# Designing a minibinder against SepF

The target is the cell division protein SepF, from the Terrabacteria group.

Target sequence: MKKQAIEPTPTTPVISLQSVQKSSKVILVEPRAYAEAQDIAEHLKNKRSVVVNLQRIERDQGFRIIDFLSGTVYALGGDIQRVGTDIFLCAPENVEVAGSITEFISE

Starting binder sequence: GKKKFEDMSLEEKKEFALESAEEAAKGNIKILKELLEKFGISEEEIRRRVKKSRNNEVVKKSRKDFGVNEELISEEELKEIEEKILKEVFN

Predicted starting complex, target first:
Amino acid sequence: MKKQAIEPTPTTPVISLQSVQKSSKVILVEPRAYAEAQDIAEHLKNKRSVVVNLQRIERDQGFRIIDFLSGTVYALGGDIQRVGTDIFLCAPENVEVAGSITEFISE
Amino acid sequence: GKKKFEDMSLEEKKEFALESAEEAAKGNIKILKELLEKFGISEEEIRRRVKKSRNNEVVKKSRKDFGVNEELISEEELKEIEEKILKEVFN
Repeated sequence: MKKQAIEPTPTTPVISLQSVQKSSKVILVEPRAYAEAQDIAEHLKNKRSVVVNLQRIERDQGFRIIDFLSGTVYALGGDIQRVGTDIFLCAPENVEVAGSITEFISE
Repeated sequence: GKKKFEDMSLEEKKEFALESAEEAAKGNIKILKELLEKFGISEEEIRRRVKKSRNNEVVKKSRKDFGVNEELISEEELKEIEEKILKEVFN
């Protein structure tokens, strides 16, 4: 018989344990063409964060993907941020992105 | 055309940028319709999300990078696209 008798406060142990056990999946993609943007949208619908690397795509195709993703991410209630030169983090609704990355210093 | 970025005239870059925005709008309309019809997101919330995406800093920087500091899509053109999205979503 399984009993969850401990519910002292949701602020301390429950949040920490569930975050570890249900680690959000982060999908890494390097699309080659605009047609692959739909796959990125499907990940966001499924509550997966997506890191999109557009460094290896032709510029016209990357341009089209950014236009689509920026509208799509906001349509889904999420957010999109630059995390590097031509690298973007798309976070779905209810996923918070915290912290800072030095954007101008590349190695 | 199938020109490389470096070979595009300013006029060609402006046409490409507008076509890109309109093509992206078609994909976004499909998602917004699904949200409206299947998930019960209010029309007011859809309008708010579409408006918020227009001012996206990521898109503004991408367009400037592509246009070499030229304004490739006017504010009037962006508003027309936004209005088109909303009309098609609520139609």

All structures and changes in binding here are computed, not measured.

## The central target helix and its surroundings

Problem: Should the binder's A24H variant bind worse than the starting design?

Solution: Yes, it is predicted to bind far worse. Ala24, in binder helix 1, rests against target Asp67, and with histidine no reliable complex emerges. The ring probably needs more room than this spot offers. The starting design remains the incumbent.

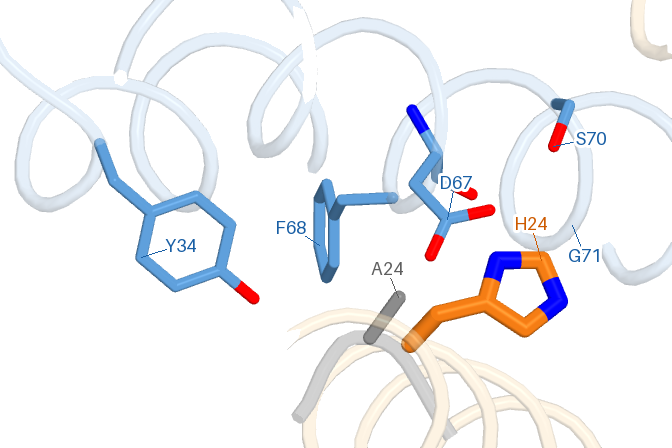
A24H near target Asp67, Phe68 and Gly71, with the old side chain gray, the new one orange and target residues blue. These views use one predicted model apiece and draw its polar contacts as dashes; the text counts only contacts that most of the models share.

Problem: Tighter or looser binding after L35R, R63Y and K64E?

Solution: Tighter, by prediction, making this the incumbent. In binder helix 1, Arg35 grazes target Ala75 and Leu76 as leucine does, and also brushes Lys45. In helix 3, Tyr63 keeps arginine's contact with target Phe63 but gives up the salt bridge to Asp67. Binder position 64 has no lasting contact either way. Pairing aromatic rings may help, but this design cannot separate the three mutations.

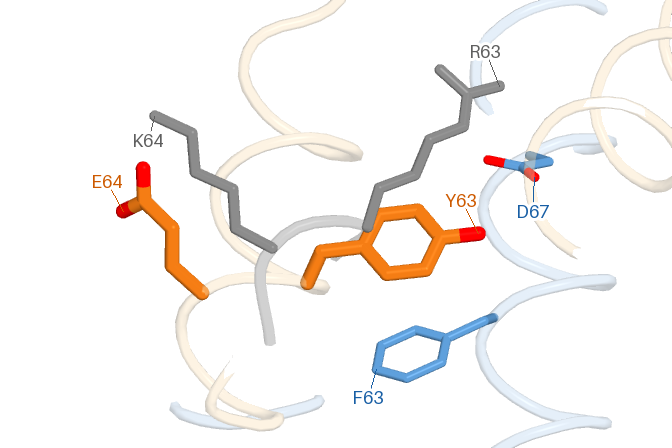
R63Y and K64E with target Phe63 and Asp67.

Problem: Would you keep the N56S variant or drop it?

Solution: Either way; predicted binding hardly shifts. The binder's loop residue Asn56 hydrogen-bonds to target Ser70, whereas serine leans on target Tyr74. Binder Glu34 also loses its salt bridge to target Lys45, so neither polar link seems essential. The incumbent keeps Asn56.

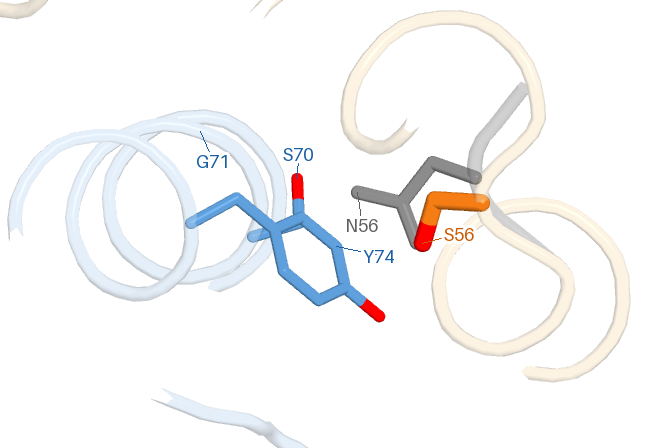
N56S beside target Ser70, Gly71 and Tyr74.

Problem: What's the binding verdict on L32A?

Solution: Unfavorable: much weaker predicted binding. Leu32 in binder helix 1 packs against target Ala75, which alanine scarcely reaches. Binder Ile31 also loses target Thr72, and binder Arg49 loses target Gly77 and its salt bridge to Glu93. Leucine's nonpolar bulk may hold this whole patch in place, and it stays.

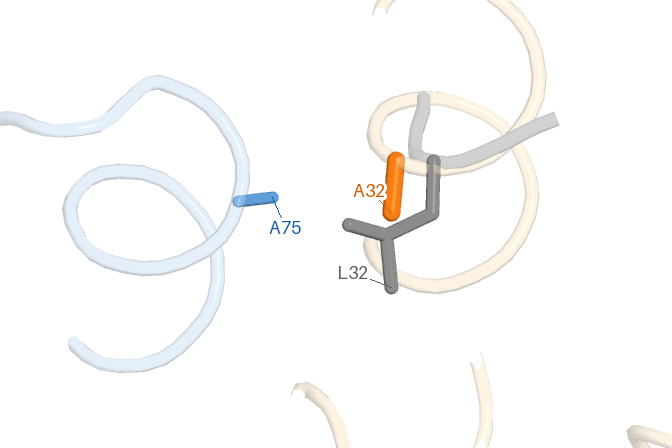
L32A opposite target Ala75.

Problem: Does combining F5K, L32V and N56L raise binding?

Solution: It doesn't; it sharply lowers predicted binding. In the incumbent, Phe5, Leu32 and Asn56 meet target Phe63, Ala75 and Ser70, respectively. The variant has no dependable placement and is dropped. Shortening binder Leu32 may again be costly, though either loop mutation could contribute.

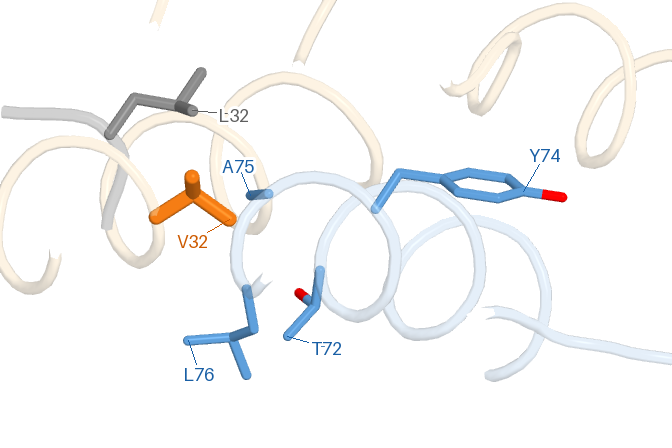
L32V laid onto the incumbent's pose, near target Thr72, Ala75 and Leu76.

Problem: Should the variant with S20R, V58N and V59N bind worse than the incumbent?

Solution: Yes, far worse in the prediction. Binder Ser20 hydrogen-bonds to target Asp67. In helix 3, Val58 lies against the target's strand residues Ile80 and Phe88, and binder Val59 touches target Asp67. The variant yields no trustworthy complex. Arginine may crowd the serine site, and polar asparagines may be poor substitutes for the valines.

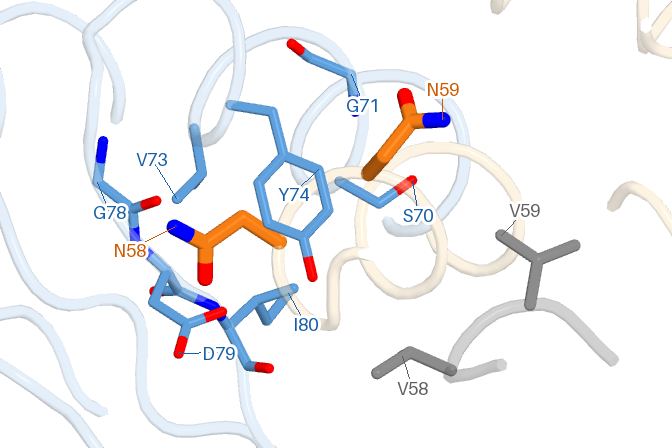
V58N and V59N laid onto the incumbent's pose, near target Ser70, Tyr74 and Ile80.

## The patch around target Phe63

Problem: Tighter or looser binding after F16L?

Solution: Looser, as modelled. Phe16 in binder helix 1 spans target Asp60, Phe63 and Arg64, while leucine reaches only Asp60. Elsewhere, binder Tyr63 gains a hydrogen bond to target Asp67 and binder Phe66 meets target Gly62, but binder Asp65 approaches the like-charged target Asp86. The gains apparently cannot replace the broad ring.

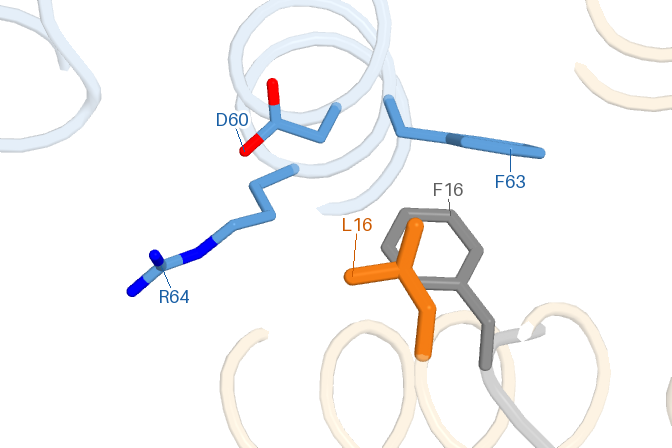
F16L facing target Asp60, Phe63 and Arg64.

Problem: Would you keep the F16V variant or drop it?

Solution: Drop it; predicted binding suffers greatly. Valine holds none of phenylalanine's contacts, although binder Ser20 now touches target Arg64. Together with leucine, this suggests that the less position 16 reaches across the patch, the greater the cost.

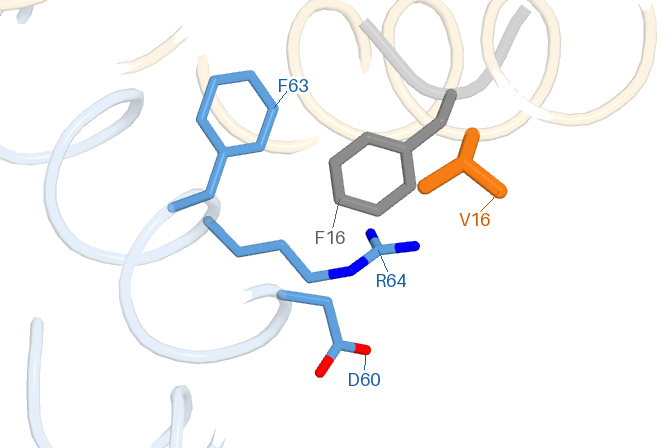
F16V facing target Asp60, Phe63 and Arg64.

## The surface around target Gly71 and Ala75

Problem: What's the binding verdict on N28Y?

Solution: Unfavorable: binding is expected to be far weaker. Asn28 in binder helix 1 sits over target Gly71 and hydrogen-bonds to the backbone of Thr72. The tyrosine variant cannot be placed reliably. Glycine lets helices approach closely, probably leaving too little space for a large ring.

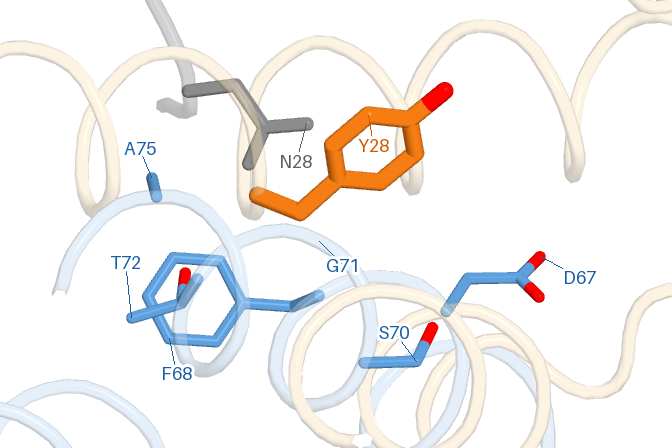
N28Y laid onto the incumbent's pose, near target Phe68, Gly71 and Thr72.

Problem: Does R49W raise binding?

Solution: It doesn't; it lowers computed binding. Arg49 in binder helix 2 lies along target Tyr74, Ala75 and Gly77, hydrogen-bonds to the Ala75 backbone and pairs with Glu93. Tryptophan keeps target Tyr74 and Ala75 but bonds to the Gly71 backbone, without the salt bridge. Binder helix 1 gains contacts with target Tyr34 and Phe68, while binder Leu32 and Ser53 lose their packing. The rigid ring seems to shift the fit, and Arg49 stays.

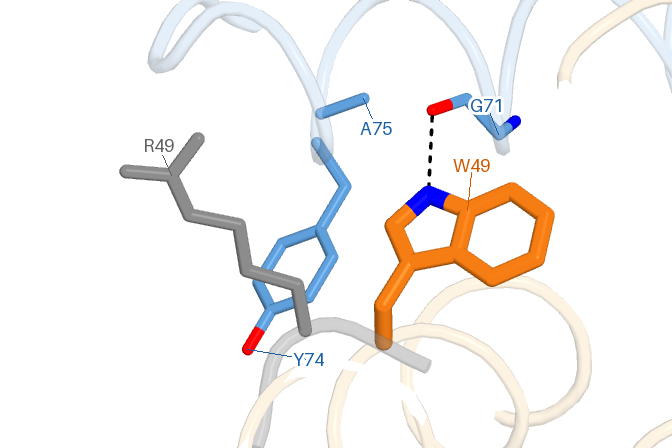
R49W with the old binder laid onto the new pose, beside target Gly71, Tyr74 and Ala75.

## The target helix ends and neighboring strands

Problem: Should the F5L variant bind worse than the incumbent?

Solution: No, it is predicted to bind better and becomes the incumbent. In the binder's opening loop, Phe5 touches target Phe63, whereas Leu5 meets target Arg59. Binder Ser53 gains a backbone hydrogen bond to target Ser70, and binder Phe66 reaches target Asp60. The links from binder Asn28 to target Thr72 and binder Glu34 to target Lys45 disappear. The smaller nonpolar side chain may let its neighbors settle better.

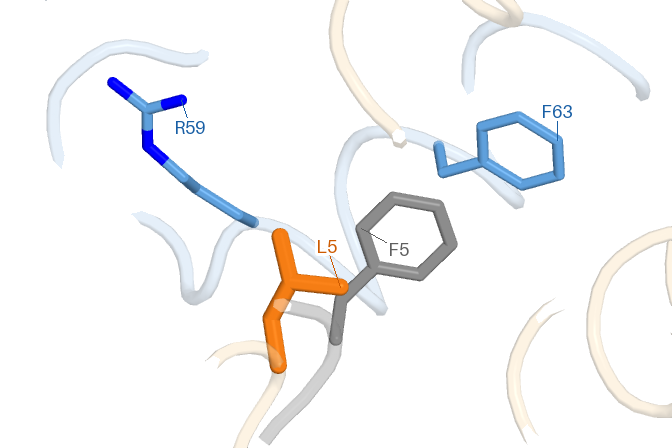
F5L with target Arg59 and Phe63.

Problem: Tighter or looser binding after F16W, K52L and V58H?

Solution: Far looser, by prediction. In the incumbent, Phe16 covers the target's Phe63 patch, Lys52 rests on target Tyr74, and Val58 meets target Ile80, Gln81 and Phe88. No credible arrangement emerges for the variant. Larger side chains at binder positions 16 and 58 may clash, but no single mutation can be blamed.

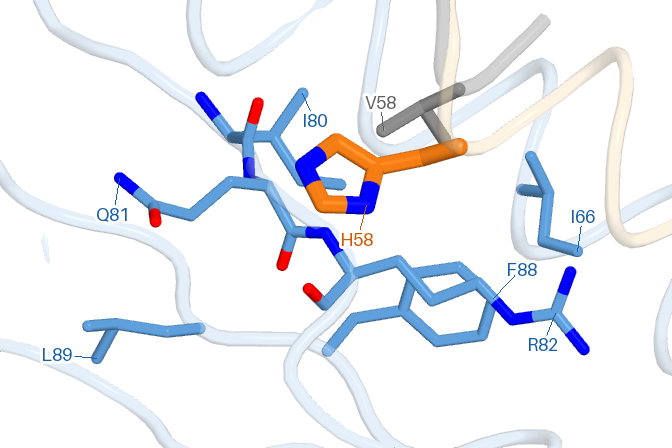
V58H laid onto the incumbent's pose, near target Ile80, Gln81 and Phe88.

Problem: Would you keep or drop the variant with K3W, L32K and R49D?

Solution: Drop it; modelled binding suffers badly. The binder's loop residue Lys3 has no stable contact, but its Leu32 and Arg49 both engage target Ala75. The variant's placement is uncertain. Lysine could bring charge into a nonpolar contact, while aspartate lacks arginine's reach and could repel target Glu93.

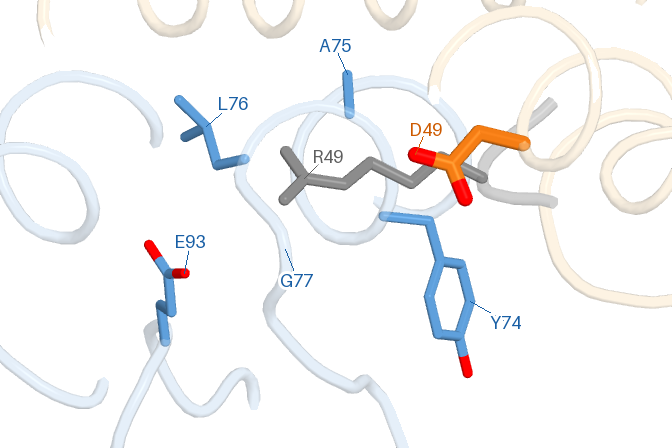
R49D laid onto the incumbent's pose, near target Tyr74, Ala75 and Glu93.

Problem: What's the binding verdict on R35L?

Solution: Unfavorable: much weaker computed binding. Binder Arg35 only brushes target Ala75, Leu76 and Glu93, and leucine brushes Ala75 alone. Binder Asn28 regains its bond to target Thr72, but binder Ser53, Val58 and Phe66 lose links to target Ser70, Gln81 and Asp60, respectively. This reversal isolates Arg35 as valuable in the incumbent. Its faint contacts do not explain so large an effect, though attraction to target Glu93 may contribute.

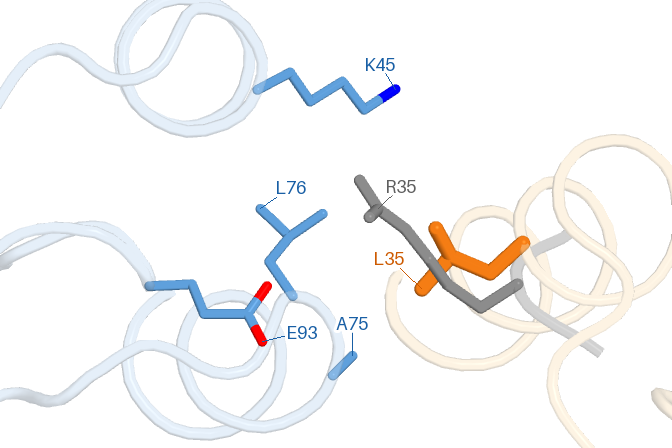
R35L near target Lys45, Ala75, Leu76 and Glu93.

## The charged contacts at target Arg64, Asp67 and Arg82

Problem: Does combining S20Y, E23D and Y63K raise binding?

Solution: It doesn't; predicted binding falls steeply. Binder Ser20 and Tyr63 both touch target Phe63, and the serine bonds to target Asp67. Binder Glu23 rests on target Tyr34 and forms a salt bridge with Arg64. The variant gives no convincing complex. Crowding at position 20, a shorter acid at 23 and a lost ring at 63 could each matter.

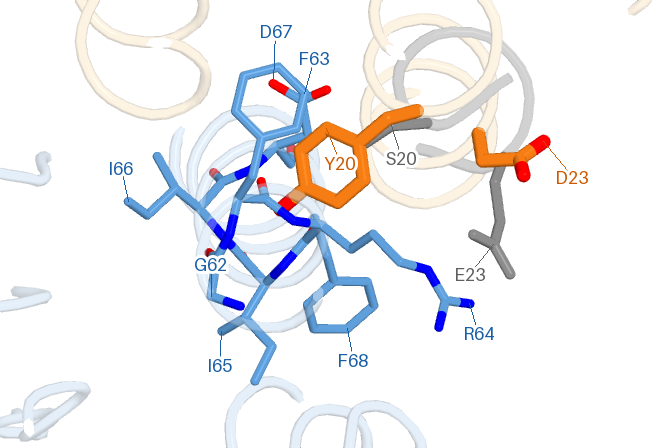
S20Y and E23D laid onto the incumbent's pose, near target Phe63, Arg64 and Asp67.

Problem: Should the D65F variant bind worse than the incumbent?

Solution: Yes, it is expected to bind far worse. Asp65 in binder helix 3 forms a salt bridge with target Arg82, and with phenylalanine the bound arrangement is unresolved. A bulky, uncharged ring probably suits this charged site poorly.

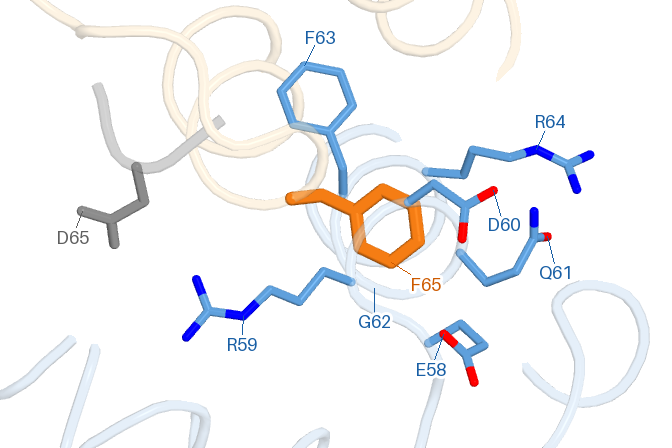
D65F laid onto the incumbent's pose, near target Arg59, Asp60 and Phe63.

## The whole interface

The best design carries F5L, L35R, R63Y and K64E. It is predicted to bind far better than the start, with a confidently modelled interface.

Final binder sequence: GKKKLEDMSLEEKKEFALESAEEAAKGNIKILKERLEKFGISEEEIRRRVKKSRNNEVVKKSYEDFGVNEELISEEELKEIEEKILKEVFN

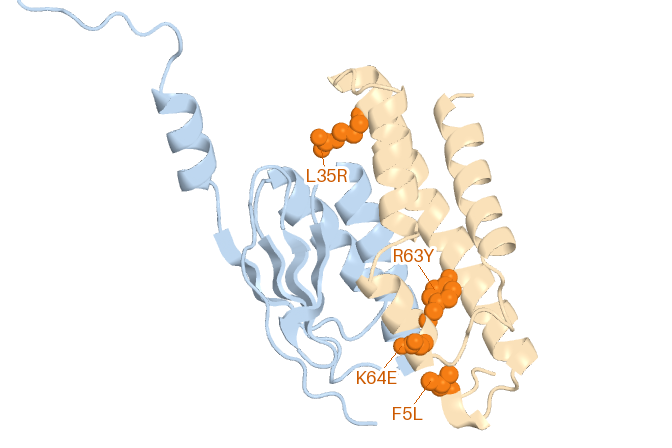
The final complex, with the target pale blue, the binder pale orange and the mutated side chains as orange spheres.

The predictions favor a binder that closely follows the target helix from Arg59 to Leu76. At one end, binder Phe16 supplies a broad ring for the target's Phe63 patch, and leucine outdoes phenylalanine at binder position 5. Along the middle, the binder's compact Ser20, Ala24 and Asn28 fit against target Asp67 and Gly71. Near target Ala75, the binder does best with nonpolar Leu32 and long, positive Arg35 and Arg49. On the target's strands, binder Val58 provides nonpolar packing and binder Asp65 pairs with target Arg82.

The predictions disfavor rings at binder positions 24, 28, 49 and 65, smaller side chains at 16 and 32, and a return to leucine at 35. They also lean toward keeping Ser20 small and Val58 nonpolar, though that evidence comes only from combined mutations.